The surface covered here is a patch of helices and neighboring loops on a SiaC family regulatory phosphoprotein domain-containing protein from Alphaproteobacteria. The binder is a nanobody. All structures and binding effects below are predicted by computer, not measured in a laboratory.

Target: MTNLNIVATSRTPKITFKTKAGTLLIEGESYPEDVTGFYDPVFAAVNDYLKSPDAKLDVDIKLIYFNSSSARALMELLDMMDAAGAEGARVSIRWYCDGDDDITREFAEDISADIEHISIDIFELTRDD

Starting nanobody: DVQLVESGGGLVQPGGSLRLSCAYSGSALFIISMDWYRQAPGKERELVAGISIEGGRGADSTNYADSVKGRFTISRDSAKNTVYLQMNSLKPEDTAVYYCNADVLGRSGDENYWGQGTQVTVSS

Here is the predicted structure of the unmutated complex.
């Protein structure tokens, strides 16, 4: 399985997918001009990884800004992970939100309430903590 | 499911002010936008002001019809569920039923909802 490394831009987050470690980091700002073109490689890599027997994936989401099209992409990614969880994959998500970012917190909480087979824990985004 | 409830309408004299509220309630995963429309008697419903909602530290995007720029201000509570339309320097031509409209991200895709409307009447 191939690692996926996408360098952040002013409009797109950094993606660091280390398949040997079983870690995925999504970090930065997300308002790509072509949301499908940006996220489809991420969906493909994660889907491939989670087909492995006994797959385990630890995900960190540290988005300081995202638009509605990125919200749709994130929901699709998390639904894919939840479906893989139903087939035995072990996915744990840590979603970091600013303390005063009620929109992101409520979005993550609503998704967490609807998922069945993976876990989402929500943390406050801090400078170094 | 989703409910939008407008309030704050009423009768006001020309030059006066009103503040409309639109409260969203329901099970949507993400509110994409909330907009104010209005419909005067015999006229088509028209967009008045809109706000696009974003996650994180970014500022929301706002837009206004030319006829209300400088007089009306759309804003939202820091919580995601209520949007306001501050209407200043009201004119008789602002008389209309004002409707809230929301685009939301639901589990099965994008959904659109309308409130029932609130009457604004500007007359002496």
């Amino acid at each position: 399985m191939t690692n996926l490394n996408i360098v952040a831009t002013s409009r797109t987050p950094k993606i660091t997918f280390k398949t040997k470690a079983g870690t995925l980091l999504i970090e930065g700002e997300s308002y790509p001009e072509d949301v499908t073109g940006f996220y489809d490689p991420v969906f493909a890599a994660v889907n491939d990884y989670l087909k492995s027997p006994d797959a385990k994936l630890d995900v960190d989401i540290k988005l300081i800004y995202f638009n509605s099209s990125s919200a749709r992409a994130l929901m699709e990614l998390l639904d894919m992970m939840d479906a893989a969880g139903a087939e035995g994959a072990r996915v744990s998500i840590r979603w970091y939100c600013d303390g005063d970012d009620d929109i992101t917190r409520e979005f993550a909480e609503d998704i967490s309430a609807d998922i069945e087979h993976i876990s989402i824990d929500i943390f406050e985004l801090t400078r170094d903590d | 499911d989703v409910q939008l409830v407008e309030s704050g309408g009423g009768l006001v004299q020309p030059g006066g002010s009103l503040r409309l509220s639109c409260a969203y309630s329901g099970s949507a995963l993400f509110i994409i936008s909330m907009d104010w429309y209005r419909q005067a008697p015999g006229k088509e419903r028209e967009l008045v002001a809109g706000i696009s909602i974003e996650g994180g530290r970014g500022a929301d995007s706002t837009n206004y019809a030319d006829s209300v720029k400088g007089r009306f201000t759309i804003s939202r509570d820091s919580a995601k569920n209520t949007v306001y339309l501050q209407m200043n320097s009201l004119k008789p031509e602002d008389t209309a039923v004002y409707y809230c409209n929301a685009d939301v991200l639901g589990r099965s895709g994008d959904e659109n909802y309308w409130g029932q409307g609130t009457q604004v009447t500007v007359s002496s």

Numbering is sequential along each chain, with no antibody scheme. Each step mutates the best design so far and is compared with it.

## Step 1: position 105

The binder's L105, in CDR3, rests against target A71, R72, M75 and F107. What does L to T at position 105 do?

Prediction: Computed binding goes down, and no reliable pose emerges. Threonine is probably too short and polar for this largely hydrophobic spot.

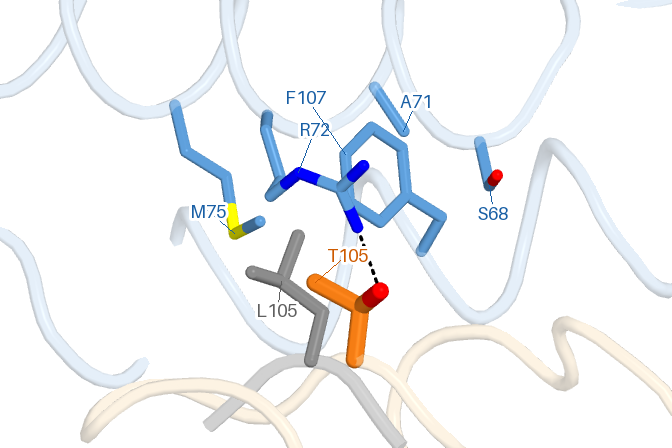
L to T at position 105 near target A71, R72, M75 and F107, with the old side chain gray, the new one orange and the target blue. Dashes in these pictures mark polar contacts in a single prediction; the discussion ignores those that don't recur across predictions.

## Step 2: position 29

In CDR1, L29 touches target M75, D110 and I111. How does L to V at position 29 fare?

Prediction: Predicted affinity is about the same, so leucine stays. Valine meets target M75, F107 and I111, apparently an adequate substitute, though binder K80 loses its salt bridge to target E106.

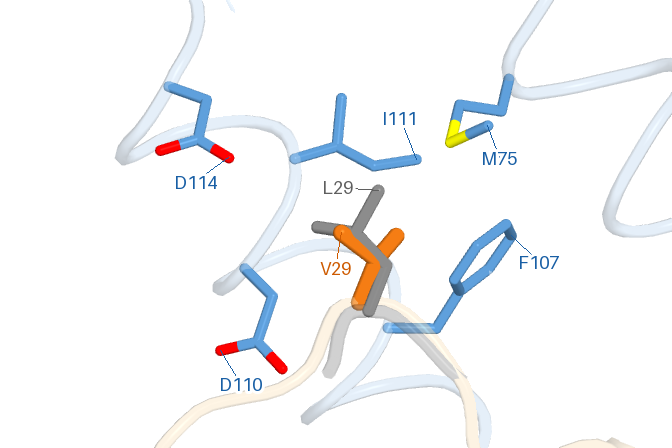
L to V at position 29, near target M75, F107, D110 and I111.

## Step 3: position 30

The binder's F30 sits among target F66, S68, A71, I103 and F107. What follows from F to T at position 30?

Prediction: The variant underperforms in silico and cannot be placed with confidence. Threonine likely leaves much of the ring's space empty.

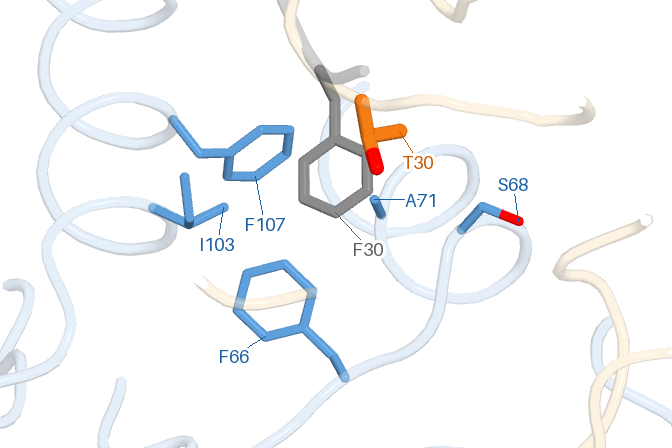
F to T at position 30, among target F66, S68, A71, I103 and F107.

## Step 4: position 106

CDR3's G106 only grazes target M75. What about G to S at position 106?

Prediction: Computed binding goes up, and the mutation is kept. Serine also just grazes M75, while binder L29 leaves target I111 and binder K80 leaves target E106. The contacts do not explain the gain.

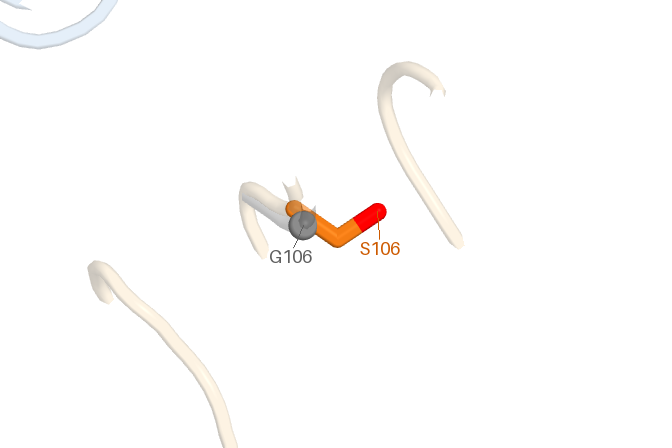
G to S at position 106, with no target residue near enough to draw.

## Step 5: position 57

In CDR2, R57 forms a backbone hydrogen bond with target I64, touches target D98 and lies near the like-charged target R127. What happens with R to D at position 57?

Prediction: The predicted effect is negative, with no dependable pose. Aspartate may be repelled by the target's acidic D98, D100 and D101.

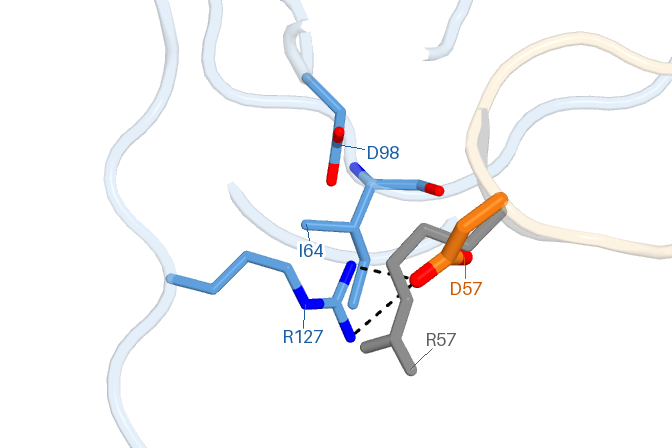
R to D at position 57, near target I64, D98 and R127.

## Step 6: position 55

The binder's G55 hydrogen-bonds to target F66, backbone to backbone. How does G to E at position 55 compare?

Prediction: Predicted affinity is lower and the pose uncertain. So close an approach probably leaves little room for a side chain.

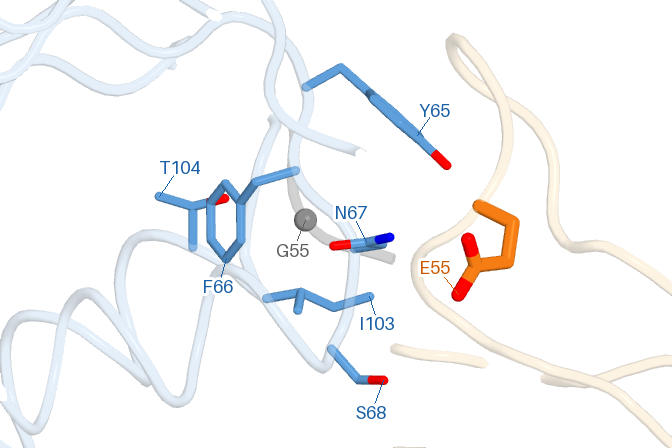
G to E at position 55, overlaid on the earlier pose near target Y65, F66 and T104.

## Step 7: position 53

CDR2's I53 leans on target I103. What does I to R at position 53 bring?

Prediction: Computed binding goes down. Arginine keeps that contact and adds a salt bridge to target E106, and binder L29 and R107 gain contacts with target D114. But L29 loses target F107, and binder F30 loses target F66 and S68. The disturbed packing seems to outweigh the gains.

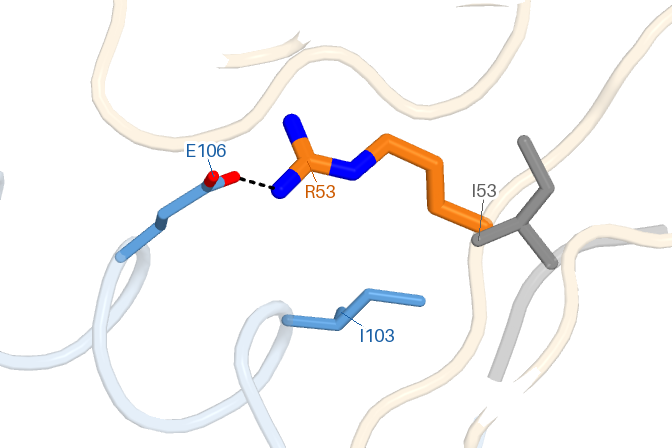
I to R at position 53, beside target I103 and E106.

## Step 8: positions 54, 57 and 109

Binder E54 touches and hydrogen-bonds to target Y65, R57 contacts target I64 and D98, and G109 has no steady partner. What comes of E to G at position 54, R to I at position 57 and G to S at position 109 together?

Prediction: The variant outperforms in silico, and all three mutations carry forward. I57 lies against target D98, D100 and D101, G54 brushes target F66 and I103, and S109 brushes target R72. Binder A59 now meets target Y65, and framework R76 meets target I103. CDR2 may fit more snugly, but no single mutation can take the credit.

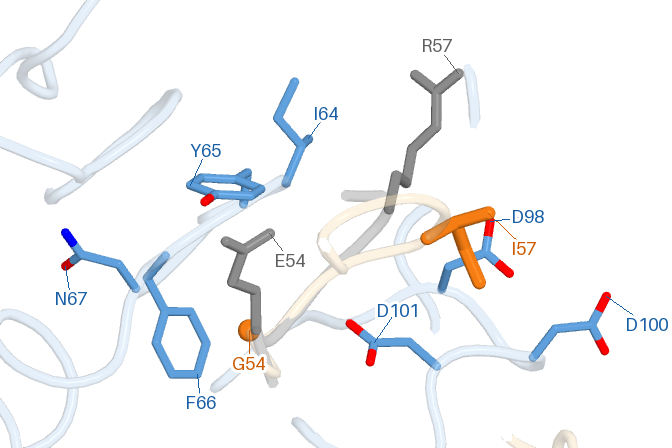
R to I at position 57 and E to G at position 54, near target Y65, F66, D98, D100 and D101.

## Step 9: position 106

Binder S106 lightly touches target R72 and M75. What does the reversal, S to G at position 106, do?

Prediction: Computed binding holds about level, and serine stays. Glycine's backbone hydrogen-bonds to target R72, while binder L29 loses target M75. Serine's side chain seems dispensable in this design.

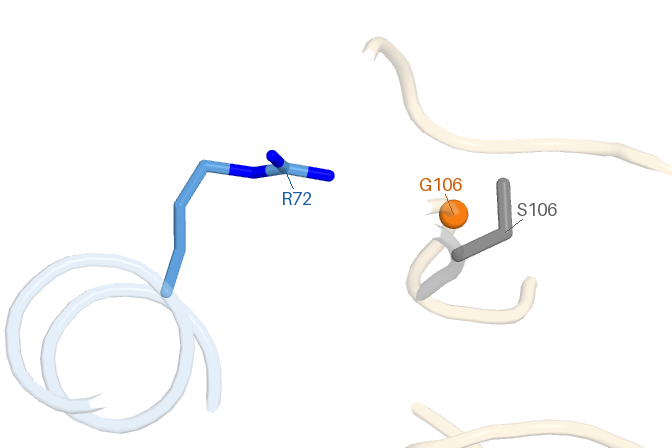
S to G at position 106, beside target R72.

## Step 10: positions 54, 57 and 58

Binder G54 brushes target F66 and I103, I57 rests on the acidic loop, and G58 has no steady contact. How do G to A at position 54, I to G at position 57 and G to A at position 58 fare together?

Prediction: Predicted affinity is lower. Both alanines reach target Y65, but G57 holds no contact, binder A59 leaves Y65, and binder L29 leaves target M75. Losing isoleucine's packing is a plausible cause, though it is not isolated.

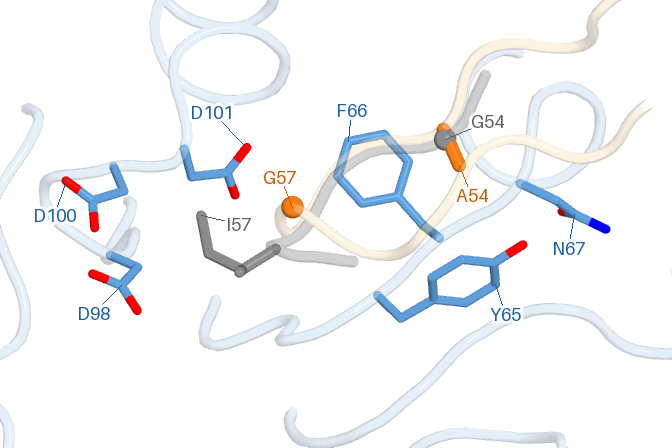
I to G at position 57 and G to A at position 54, near target Y65, D98, D100 and D101.

## Step 11: position 103

CDR3's D103 makes no lasting contact with the target. What is the effect of D to L at position 103?

Prediction: The predicted effect is positive, and leucine is kept. It makes no lasting contact either, so any explanation, such as a better-settled CDR3, is speculative.

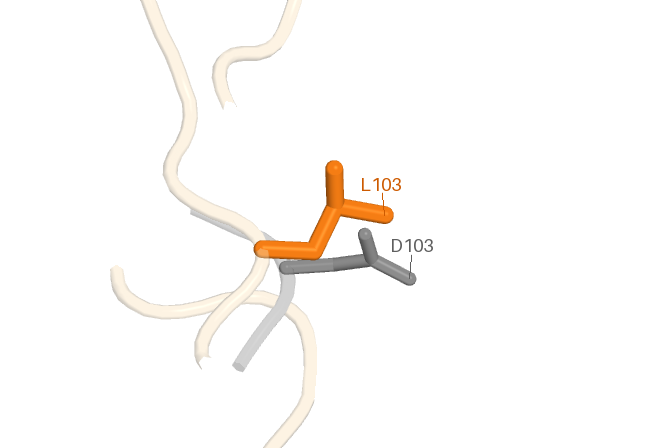
D to L at position 103, with no target residue near enough to draw.

## Step 12: positions 55, 105 and 107

Binder G55 bonds to target F66, and L105 sits by target A71, R72, M75 and F107. Binder R107 touches target M75 and forms salt bridges with target D79 and D114. What follows from G to N at position 55, L to Y at position 105 and R to F at position 107?

Prediction: Computed binding goes down sharply, leaving no credible pose. Crowding at 55 or 105 and the loss of charge at 107 could each contribute.

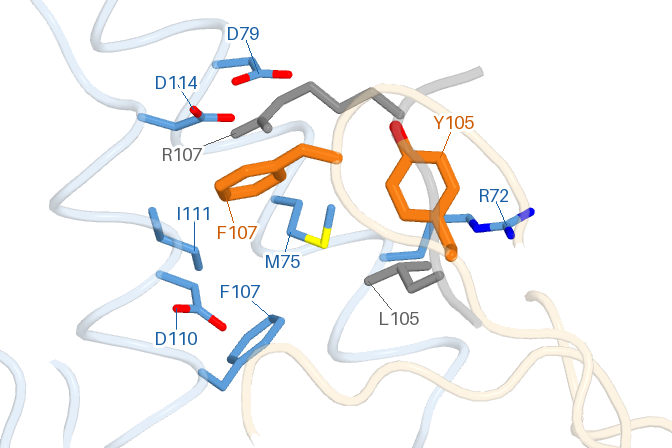
R to F at position 107 and L to Y at position 105, near target R72, M75, D79, F107 and D114.

## Step 13: position 30

Binder F30 still nestles among target F66, S68, A71, I103 and F107. What about F to W at position 30?

Prediction: Tryptophan underperforms in silico. It keeps these partners except S68, and binder L105 loses target A71. With threonine also disfavored, the site appears sized for phenylalanine.

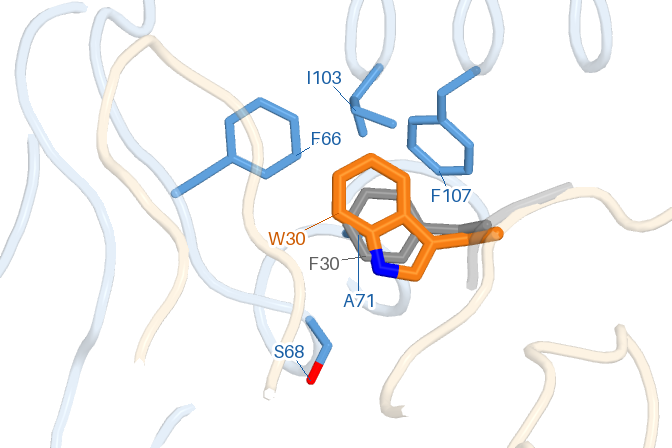
F to W at position 30, among target F66, S68, A71, I103 and F107.

## Step 14: position 29

Binder L29 now rests on target D110. How does L to A at position 29 compare?

Prediction: Predicted affinity is lower. Alanine only skims target F107 and D110. Since valine was tolerated, some hydrophobic bulk seems useful here.

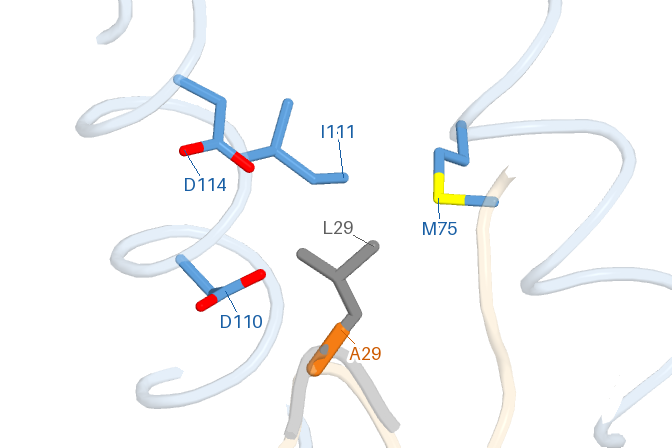
L to A at position 29, near target M75, D110, I111 and D114.

## Step 15: positions 28, 56 and 106

Binder A28 grazes target D110. The backbone of G56 hydrogen-bonds to target D101 and T104, and that of S106 to target R72. What comes of A to P at position 28, G to H at position 56 and S to H at position 106?

Prediction: The predicted effect is strongly negative, and the pose is unresolved. Histidine may crowd the close contact at 56, but the other mutations could share the blame.

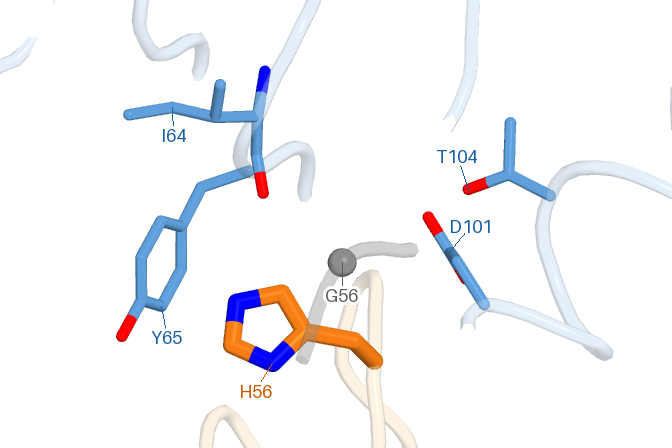
G to H at position 56, overlaid on the earlier pose near target I64, Y65, D101 and T104.

## Step 16: position 106

Binder S106 reaches target R72 through its backbone. What does S to A at position 106 change?

Prediction: Predicted affinity is essentially unchanged, and serine remains. Alanine keeps the hydrogen bond, which may be why small residues are interchangeable here in the later designs.

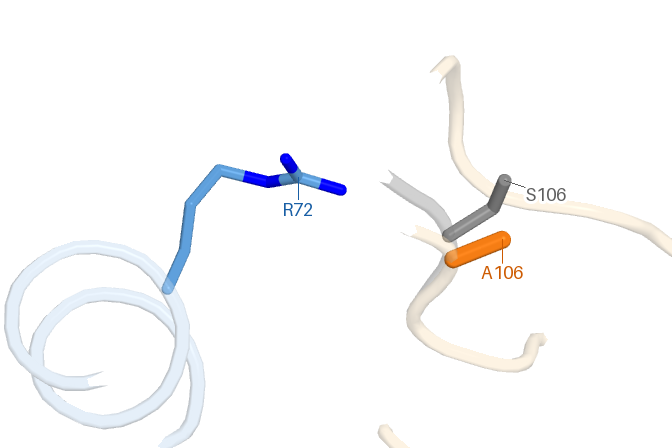
S to A at position 106, beside target R72.

## Step 17: position 110

The binder's D110, in CDR3, forms a salt bridge with target R72. What happens with D to E at position 110?

Prediction: Computed binding goes down. Glutamate keeps the bridge and also lies against R72, but binder S106 loses its bond to R72 and binder L105 loses target F107. The extra length probably displaces these neighbors.

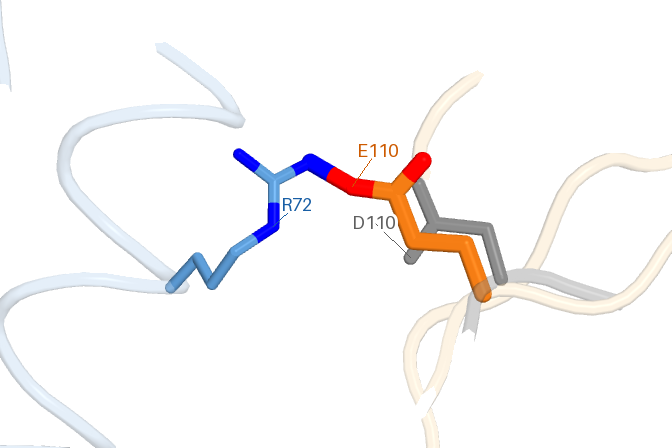
D to E at position 110, beside target R72.

## Step 18: position 56

Binder G56 holds target D101 and T104 by backbone hydrogen bonds. How does G to D at position 56 fare?

Prediction: The variant underperforms badly in silico, with no trustworthy pose. Aspartate likely brings both bulk and negative charge to a tight spot near an acidic loop.

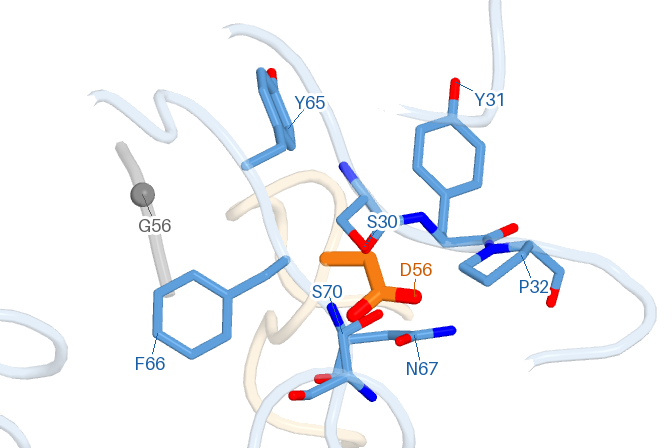
G to D at position 56, overlaid on the earlier pose near target Y31, Y65, F66 and N67.

## What the target asks of a binder

The best design comes from step 11 and carries G54, I57, L103, S106 and S109. Its predicted affinity is far higher than the starting design's, and its interface is modelled with confidence.

Final nanobody: DVQLVESGGGLVQPGGSLRLSCAYSGSALFIISMDWYRQAPGKERELVAGISIGGGIGADSTNYADSVKGRFTISRDSAKNTVYLQMNSLKPEDTAVYYCNALVLSRSSDENYWGQGTQVTVSS

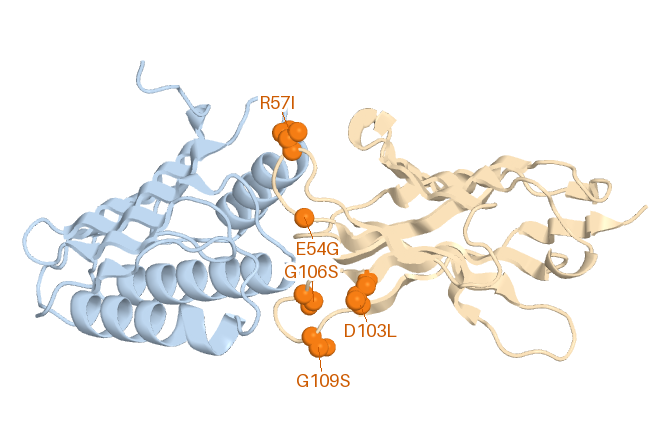
The final complex, with the target pale blue, the binder pale orange and the side chains that differ from the start as orange spheres.

On the helices, the predictions favor well-fitted hydrophobic side chains: binder F30 and L105 around target A71 and F107, I53 against target I103, and leucine or valine at binder position 29. Along the loops, they favor glycines at binder positions 55 and 56, whose backbones bond to target F66, D101 and T104. Binder I57, gained in a group, covers the acidic loop.

Charge pairs complete the modelled interface: binder R107 with target D79 and D114, and the short binder D110 with target R72. Binder position 106 accepts small residues, and leucine at 103 is favored without a steady contact.

The predictions argue against acidic residues at binder positions 55 to 57, shrinking 30 or 105, enlarging 30, and any new contact that costs the existing hydrophobic packing.